Student: The target is a phosphohydrolase from Pogseptimavirus, possibly just one domain of it: MKKEKLAELVARGAHKGQKYGGYDYDYHLEMVVGMARFLYPESPKLGLILQGCWLHDVVEDTDLSLDDLRDMGFHHEVVKAVSLVTKDEKYVKDKHFLYLASIAQDNLAFKVKVADTMANLQQNVREGNYSGVRKYTIQLKELHEAKSQRSTHV

The starting minibinder is: MSEELKETASLIVELLKEVPKENRKRLIKKFIKILSKIYDLDTNAEEFVKEFEELVKKYTDDEELIEDFEELFDKFLERVRKR

The two are predicted to dock like this:
């Protein structure tokens, strides 16, 4: 509970002034967190999932680093999930499936990314942006495929 | 003094009691930046700082931690005044 509130504080402060479409970035963060509560209400790791959801873009979009998150005492599973969902400076669009595959190898990162993808899908449906709806529907399929392939040879 | 601010101060102080002492100043700097954004401290920063420092003293007897907050808030206020 304390770490969930800390994650929220850190994310809201770090993203202050940023936009998600016509909304403050907090709108997006709240939607992702709410989606995770909807998707995973009985998870014994819900607290860690919600922390990952609050923090999922802080390294990508702000001046906070993974080391800052470690120093703030976030559990190593949360820091790893944030690391996996962060597109680094070497990210190339053609490697999108490899990015999703790396996320699918980690159960916490996978759940955070599904919640993020579902929130983006929901918003694009609300806005009637059919190219965005197609994009995030395909991304959900790709995440599911990557997770299934993780288990194929074990 | 709002309940939100009290909760925020308690959260930050409890964290800083648990972290290595050598990391405290760096983390306080990060939290001052976060607080400055959340509370829009371009104006009236002195009133906020006074209130927050009183909350720090309420939530800990660690004189070294209190002094770290005071030092780093002083540097923050100097920066704000130069704007």
């Amino acid at each position: 509970m304390k770490k969930e509130k800390l994650a929220e504080l850190v994310a809201r402060g770090a993203h202050k002034g940023q936009k998600y479409g016509g909304y403050d970035y907090d709108y997006h963060l709240e939607m992702v967190v709410g989606m995770a509560r909807f998707l995973y209400p009985e998870s014994p790791k819900l607290g860690l999932i919600l922390q990952g959801c609050w923090l999922h873009d802080v390294v990508e979009d702000t001046d906070l680093s993974l080391d800052d998150l470690r120093d703030m005492g976030f559990h190593h599973e949360v820091v790893k999930a944030v690391s996996l969902v962060t597109k680094d400076e070497k990210y190339v669009k053609d490697k999108h499936f490899l990015y999703l595959a790396s996320i699918a190898q980690d159960n916490l990162a996978f759940k955070v990314k599904v919640a993020d993808t579902m929130a983006n899908l929901q918003q694009n449906v609300r806005e009637g942006n059919y190219s965005g709806v197609r994009k995030y529907t395909i991304q959900l399929k790709e995440l599911h495929e990557a997770k299934s392939q993780r288990s194929t040879h074990v | 003094m709002s309940e939100e601010l009290k909760e925020t101060a308690s959260l930050i102080v409890e964290l800083l009691k648990e972290v290595p002492k050598e990391n405290r100043k760096r983390l306080i700097k990060k939290f001052i930046k976060i607080l400055s954004k959340i509370y829009d401290l371009d104006t009236n920063a002195e009133e906020f700082v006074k209130e927050f420092e009183e909350l720090v003293k309420k939530y800990t007897d660690d004189e070294e931690l209190i002094e770290d907050f005071e030092e780093l808030f002083d540097k923050f206020l100097e920066r704000v005044r130069k704007r």

Tutor: All the structures and binding effects here are computed rather than measured, so they may be mistaken.

Student: Assume T8D/I34F were introduced into the binder. Is binding predicted to drop?

Tutor: No, it's predicted to rise sharply, and this becomes the working design. On the binder's second helix, I34 rests against target L9 and V10, whereas F34 spreads across V10, G13, A14, L64 and M72. Glycine and alanine leave room for a ring, so F34 probably contributes more than D8, which only grazes target L9. The swaps come together, though, so that is an inference.

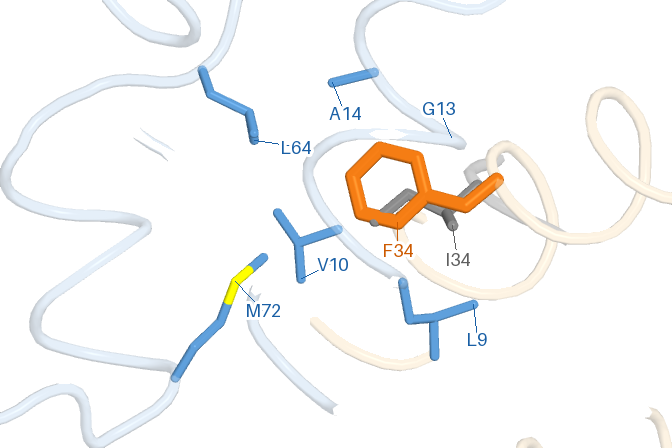
I34F beside target L9, V10, G13, A14, L64 and M72, with the old side chain gray, the new one orange and the target's residues blue. Only one of the repeated predictions is pictured each time, with dashes for its possible hydrogen bonds; only those that persist from model to model count as bonds in the text.

Student: Say whether L11A/L27K/K30L/F34N hurts or helps binding.

Tutor: It hurts badly in the prediction, which finds no reliable complex. The swaps shrink L11 against target K5, put a charge where L27 meets target M72, remove K30's salt bridge to target D68 and take away the F34 ring. Any of these could contribute.

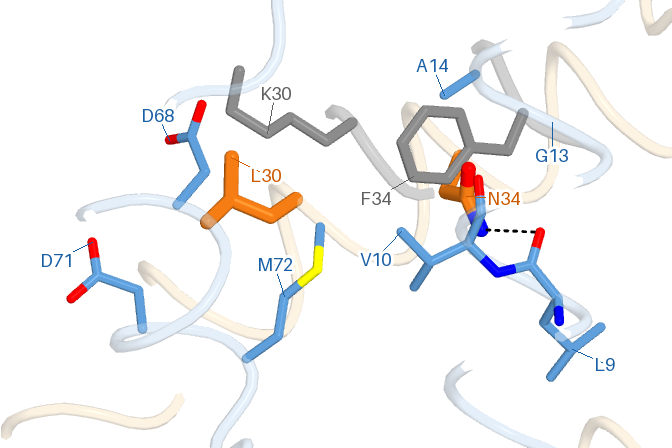
F34N and K30L near target V10, G13, D68 and M72.

Student: If N23S/K37L were adopted, would it be worth keeping?

Tutor: Not especially; predicted binding barely changes. S23 only brushes target D71, as N23 does. L37 lies against target K16 just as K37 does, suggesting that this contact needs no charge. The binder's K33 also loses its salt bridge to target D63, at no evident net cost.

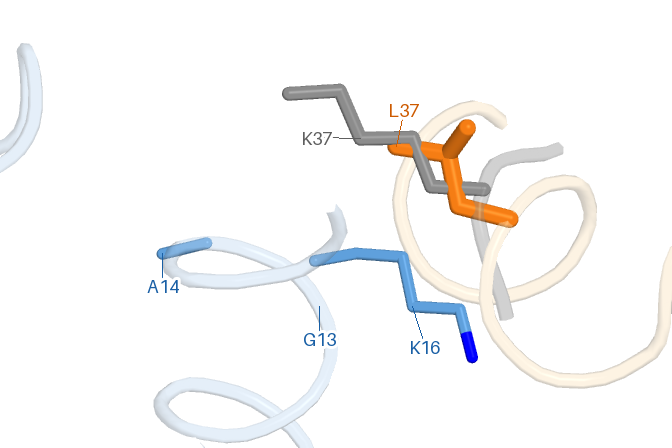
K37L near target G13, A14 and K16.

Student: Assume the swaps are E7K/R26E/F31Y/K37R. Does predicted binding drop?

Tutor: Yes, steeply, with no convincing placement on the target. R26 pairs with target D68 and D71, which would likely repel a glutamate. E7K sets a positive charge beside target K5, and F31Y adds a hydroxyl among target L6, L9, V10 and M72. Both look unfavorable too, while K37R at least keeps its charge.

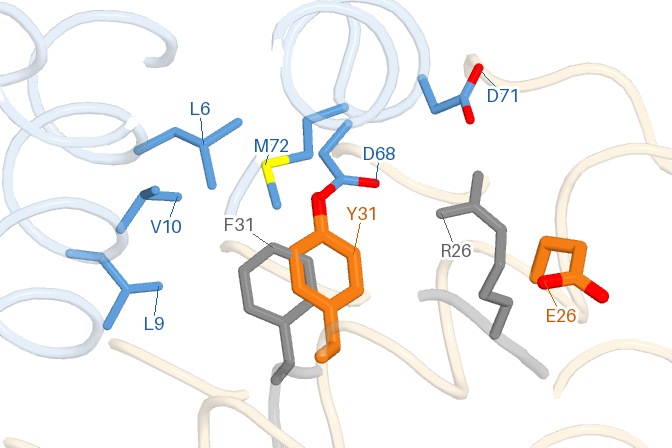
F31Y and R26E near target L6, L9, V10, D68, D71 and M72.

Student: Does L11F/E14D help or hurt?

Tutor: It's predicted to hurt greatly, leaving no trustworthy complex. Both positions are on the binder's first helix, L11 against target K5 and E14 against target M1. A ring may be too bulky at 11, or aspartate too short and too poor a helix former at 14.

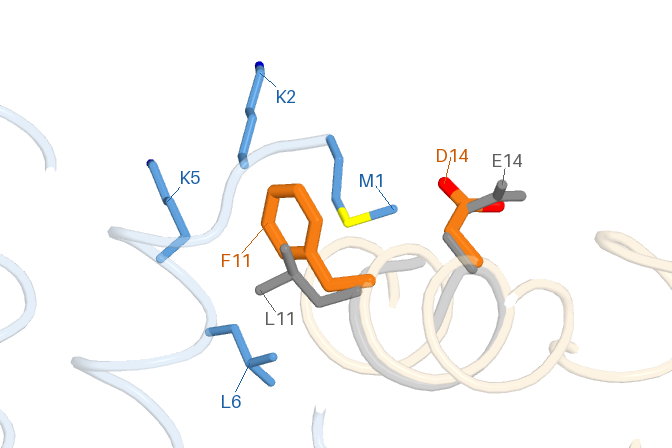
L11F and E14D near target M1, K2, K5 and L6.

Student: Would V19T/F31A/F34N/I38V be worth adopting?

Tutor: Not particularly; modelled binding stays about level, so the working design stands. A31 gives up F31's hydrophobic contacts, and T19 has no lasting contact. However, N34 hydrogen-bonds to the backbone of target L9 and V10, and V38 sits against target L9 and R12. These may compensate, although the contacts don't fully explain why losing both rings costs so little.

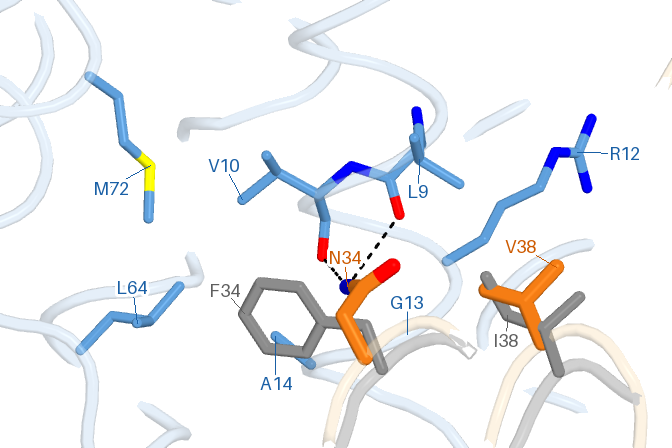
F34N and I38V near target L9, V10, R12, G13 and A14.

Student: Suppose we introduce V19A/N23S/K75E/R83Q. Is binding expected to fall?

Tutor: No, it's expected to rise, and this is the new working design. Where N23 only skims target D71, S23 hydrogen-bonds to it, and the binder's P20 now rests on it too. N23S forms no such bond alongside K37L, so the smaller A19 may help this loop settle. E75 and Q83 lie away from the interface, and no single swap can take the credit.

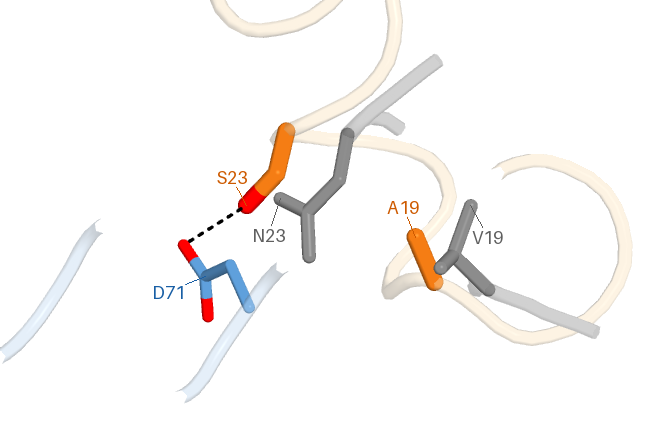
N23S and V19A near target D71.

Student: Say whether S36A/Y59E hurts or helps.

Tutor: Neither, by the prediction, so it isn't kept. These positions on the second and third helices make no stable target contact before or after. Binder E7 slips off target K5 and K33 loses target D63, which suggests those contacts are dispensable here.

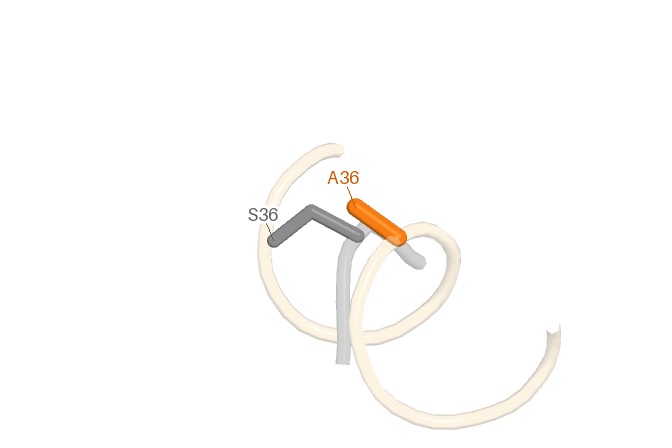
S36A, with no target residue close enough to be drawn.

Student: If L15V/K37L were adopted, would binding benefit?

Tutor: Not really; predicted binding is much the same. V15 keeps L15's contact with target L6 and adds M72, while binder F31 loses target V10. L37 again lies along target K16. The packing seems to rearrange without a net gain.

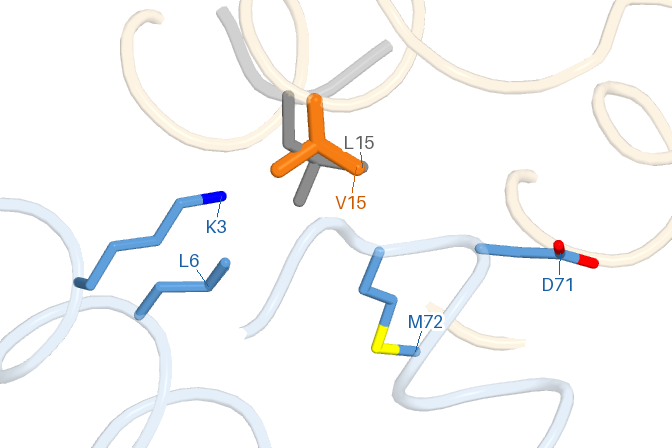
L15V near target K3, L6, D71 and M72.

Student: Assume E7D/E14G/F31A/K37Y were introduced. Is a drop predicted?

Tutor: Yes, binding is predicted to drop. Y37 still meets target K16, but D7 no longer reaches target K5, G14 forfeits E14's salt bridge to target K2, and A31 leaves the hydrophobic patch. Glycine may also loosen the first helix. F31A is tolerated in the earlier design with N34, so it can't simply take the blame.

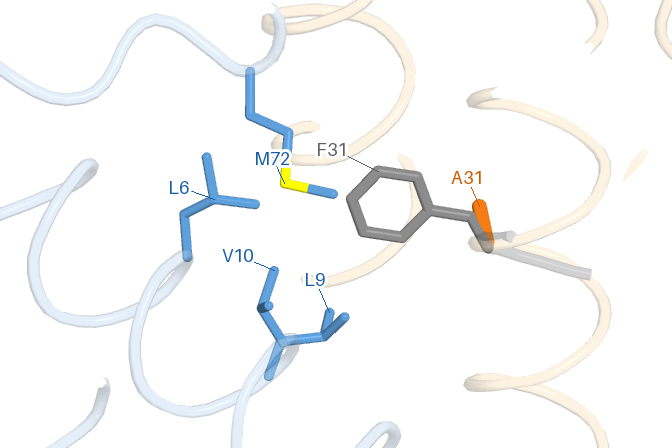
F31A near target L6, L9, V10 and M72.

Student: Does E7Q/L11R/A19Y/K30N hurt or help?

Tutor: It hurts severely in the model, with no dependable binding arrangement. L11 nestles among target K2, K5 and L6, where arginine would bring positive charge to the lysines. N30 cannot replace K30's salt bridge to target D68. Q7 also removes a negative charge near target K5, and Y19 adds bulk near target D71.

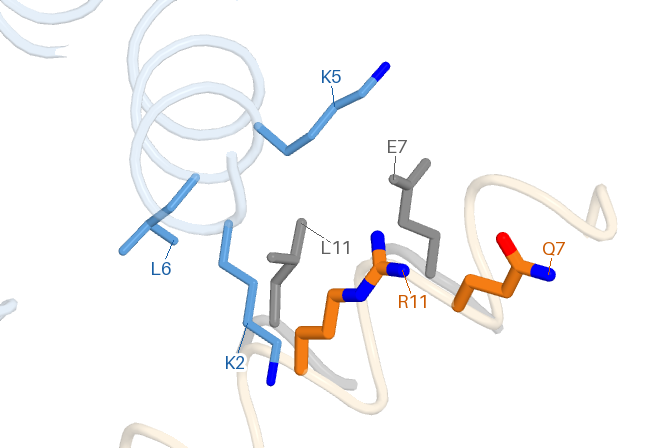
L11R and E7Q overlaid on the working design's pose, near target K2, K5 and L6.

Student: Would D8N/I12T/E14Y/F34D be worth keeping?

Tutor: No, predicted binding declines greatly, and the binder sits differently. Before, D8 and I12 touch target L9, E14 pairs with K2, and F34 covers G13. Now N8 meets target H144, T12 meets L121, Y14 meets F38, and D34 bonds with Y130 and R134. Aspartate probably suits the original nonpolar patch poorly, and the new contacts evidently don't make up for leaving it.

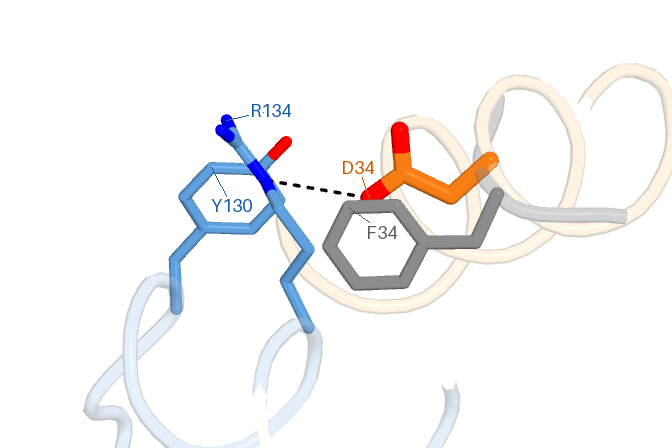
F34D near target Y130 and R134, with the working design overlaid on the variant's pose.

Student: Assume P20F/I38L this time. Is binding predicted to weaken?

Tutor: Yes, it's predicted to weaken a great deal, and the binder shifts. F20 loses P20's contact with target D71, while L38 touches target R12 and G13 as I38 does. That points toward the loop, which proline's rigidity may hold in shape, though leucine's different branching could also matter.

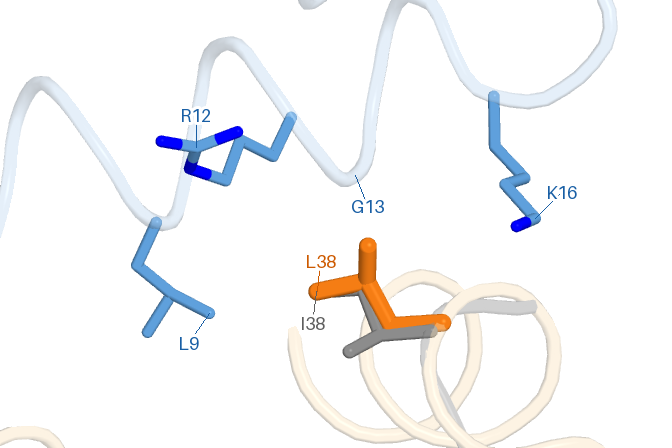
I38L near target L9, R12, G13 and K16.

Student: Say whether E7Q/P20H/S23I/R26H helps or hurts.

Tutor: It hurts, with a large predicted loss. H20 leaves target D71, I23 touches it but cannot hydrogen-bond, and H26 trades R26's salt bridges to target D68 and D71 for a hydrogen bond to D68. Q7 also leaves target K5. The weakened hold on the acidic patch is the likeliest cause.

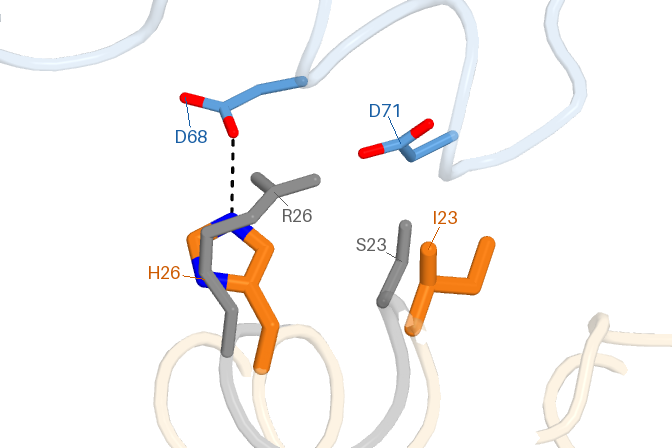
R26H and S23I near target D68 and D71.

Student: If L11I/L15F/F34V/K37E were adopted, would it be worth keeping?

Tutor: No, predicted binding falls sharply, and no credible complex emerges. I11 and F15 change the shapes presented to target L6, and V34 probably covers less around target G13 than F34. E37 might seem a good partner for target K16, but any benefit is hidden in this combination.

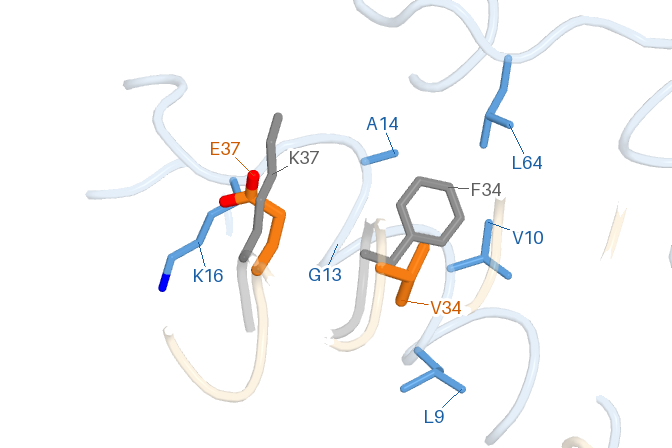
F34V and K37E near target V10, G13, A14, K16 and L64.

Student: Assume L27I/E75K were introduced. Does modelled binding drop?

Tutor: Yes, it drops. L27 touches target D71 and M72, while I27 keeps only D71, and binder P20 loses D71 as well. Isoleucine branches nearer the backbone and may not reach the methionine. K75 restores the starting residue away from the interface, though an indirect effect remains possible.

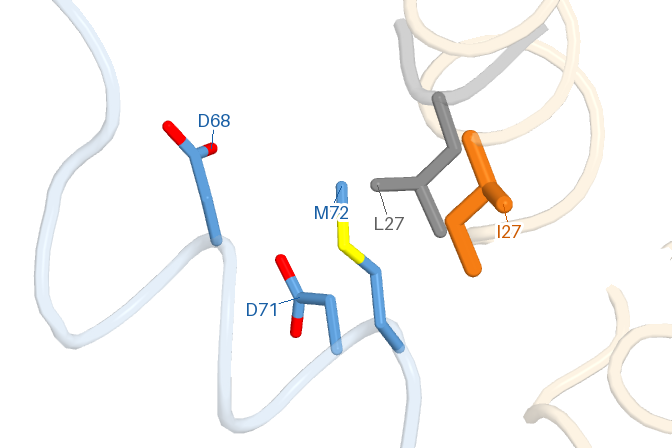
L27I near target D68, D71 and M72.

Student: Does A19V/I32L/F34M/L65I help or hurt?

Tutor: It's predicted to hurt. M34 keeps most of F34's partners but loses target A14, and L32 and I65 don't contact the target. With valine back at 19, P20's contact and S23's hydrogen bond to target D71 both disappear, consistent with alanine letting the loop settle. New hydrogen bonds from binder K37 to the backbone of target G13 and A14 apparently don't compensate.

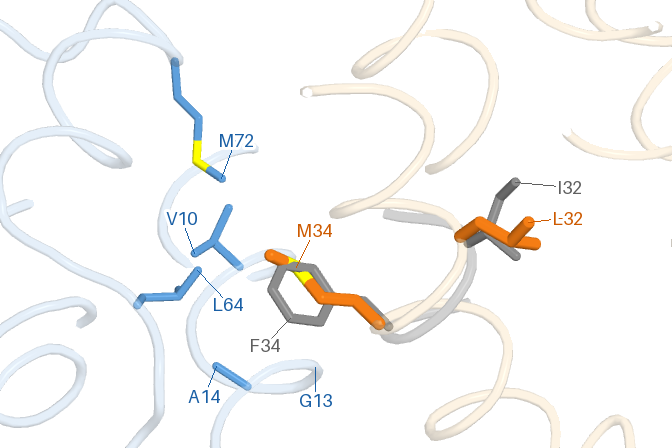
F34M and I32L, with target V10, G13, A14, L64 and M72.

Student: Would L15T/K58G be worth adopting?

Tutor: Not especially; predicted binding hardly moves. Like valine, T15 keeps target L6 and adds M72, while binder F31 loses target L9 and V10, and D8 loses L9. Position 58, on the third helix, stays clear of the target with either residue.

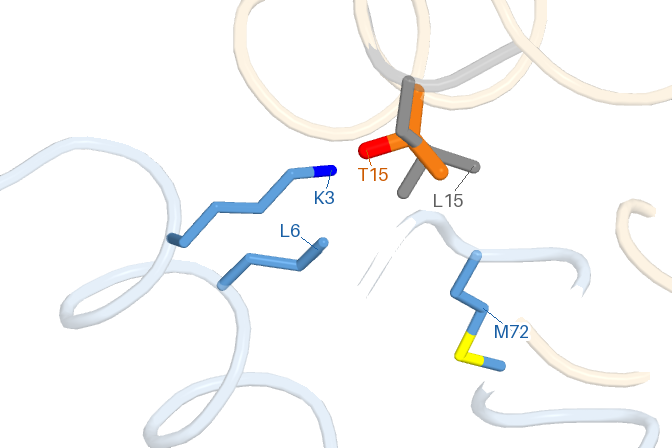
L15T near target K3, L6 and M72.

Student: Which design comes out best overall?

Tutor: The working design, carrying T8D/V19A/N23S/I34F/K75E/R83Q, which is predicted to bind far better than the start: MSEELKEDASLIVELLKEAPKESRKRLIKKFIKFLSKIYDLDTNAEEFVKEFEELVKKYTDDEELIEDFEELFDEFLERVRKQ

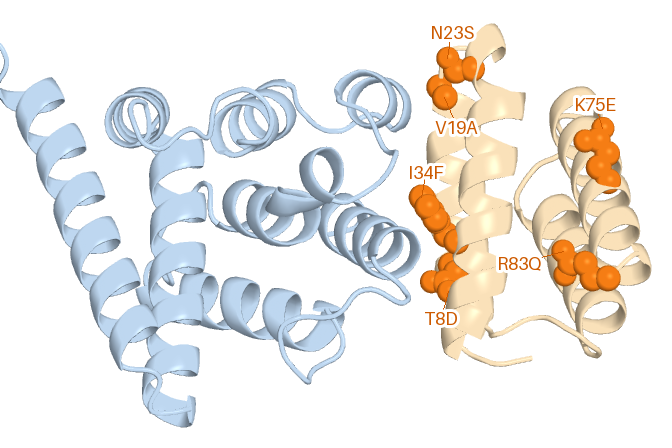
The whole final complex, with the target pale blue, the binder pale orange and side chains that differ from the start as orange spheres.

Student: So what does this target want from a binder?

Tutor: The predictions favor hydrophobic cover for target L6, L9, V10, G13, A14 and M72, supplied by binder I12, L27, F31, F34 and I38. Phenylalanine at 34 is part of the largest predicted gain, although a design with A31 and a backbone-bonding N34 holds level, so rings aren't the only option.

At the acidic patch, target D68 and D71, they favor positive R26 and K30, a hydrogen-bonding S23, and a loop with small A19 and rigid P20. At the basic end, target K2 and K5, they favor L11 flanked by acidic E7 and E14. Every design replacing L11 fares far worse, though always with other swaps present.

There is more freedom at 15, which accepts valine or threonine, and at 37, which accepts leucine. The predictions argue against placing like charges opposite either charged patch, putting aspartate at 34, replacing P20 with a bulky residue, or losing L27's reach to target M72. Since the swaps all come in groups, each of these preferences remains an inference.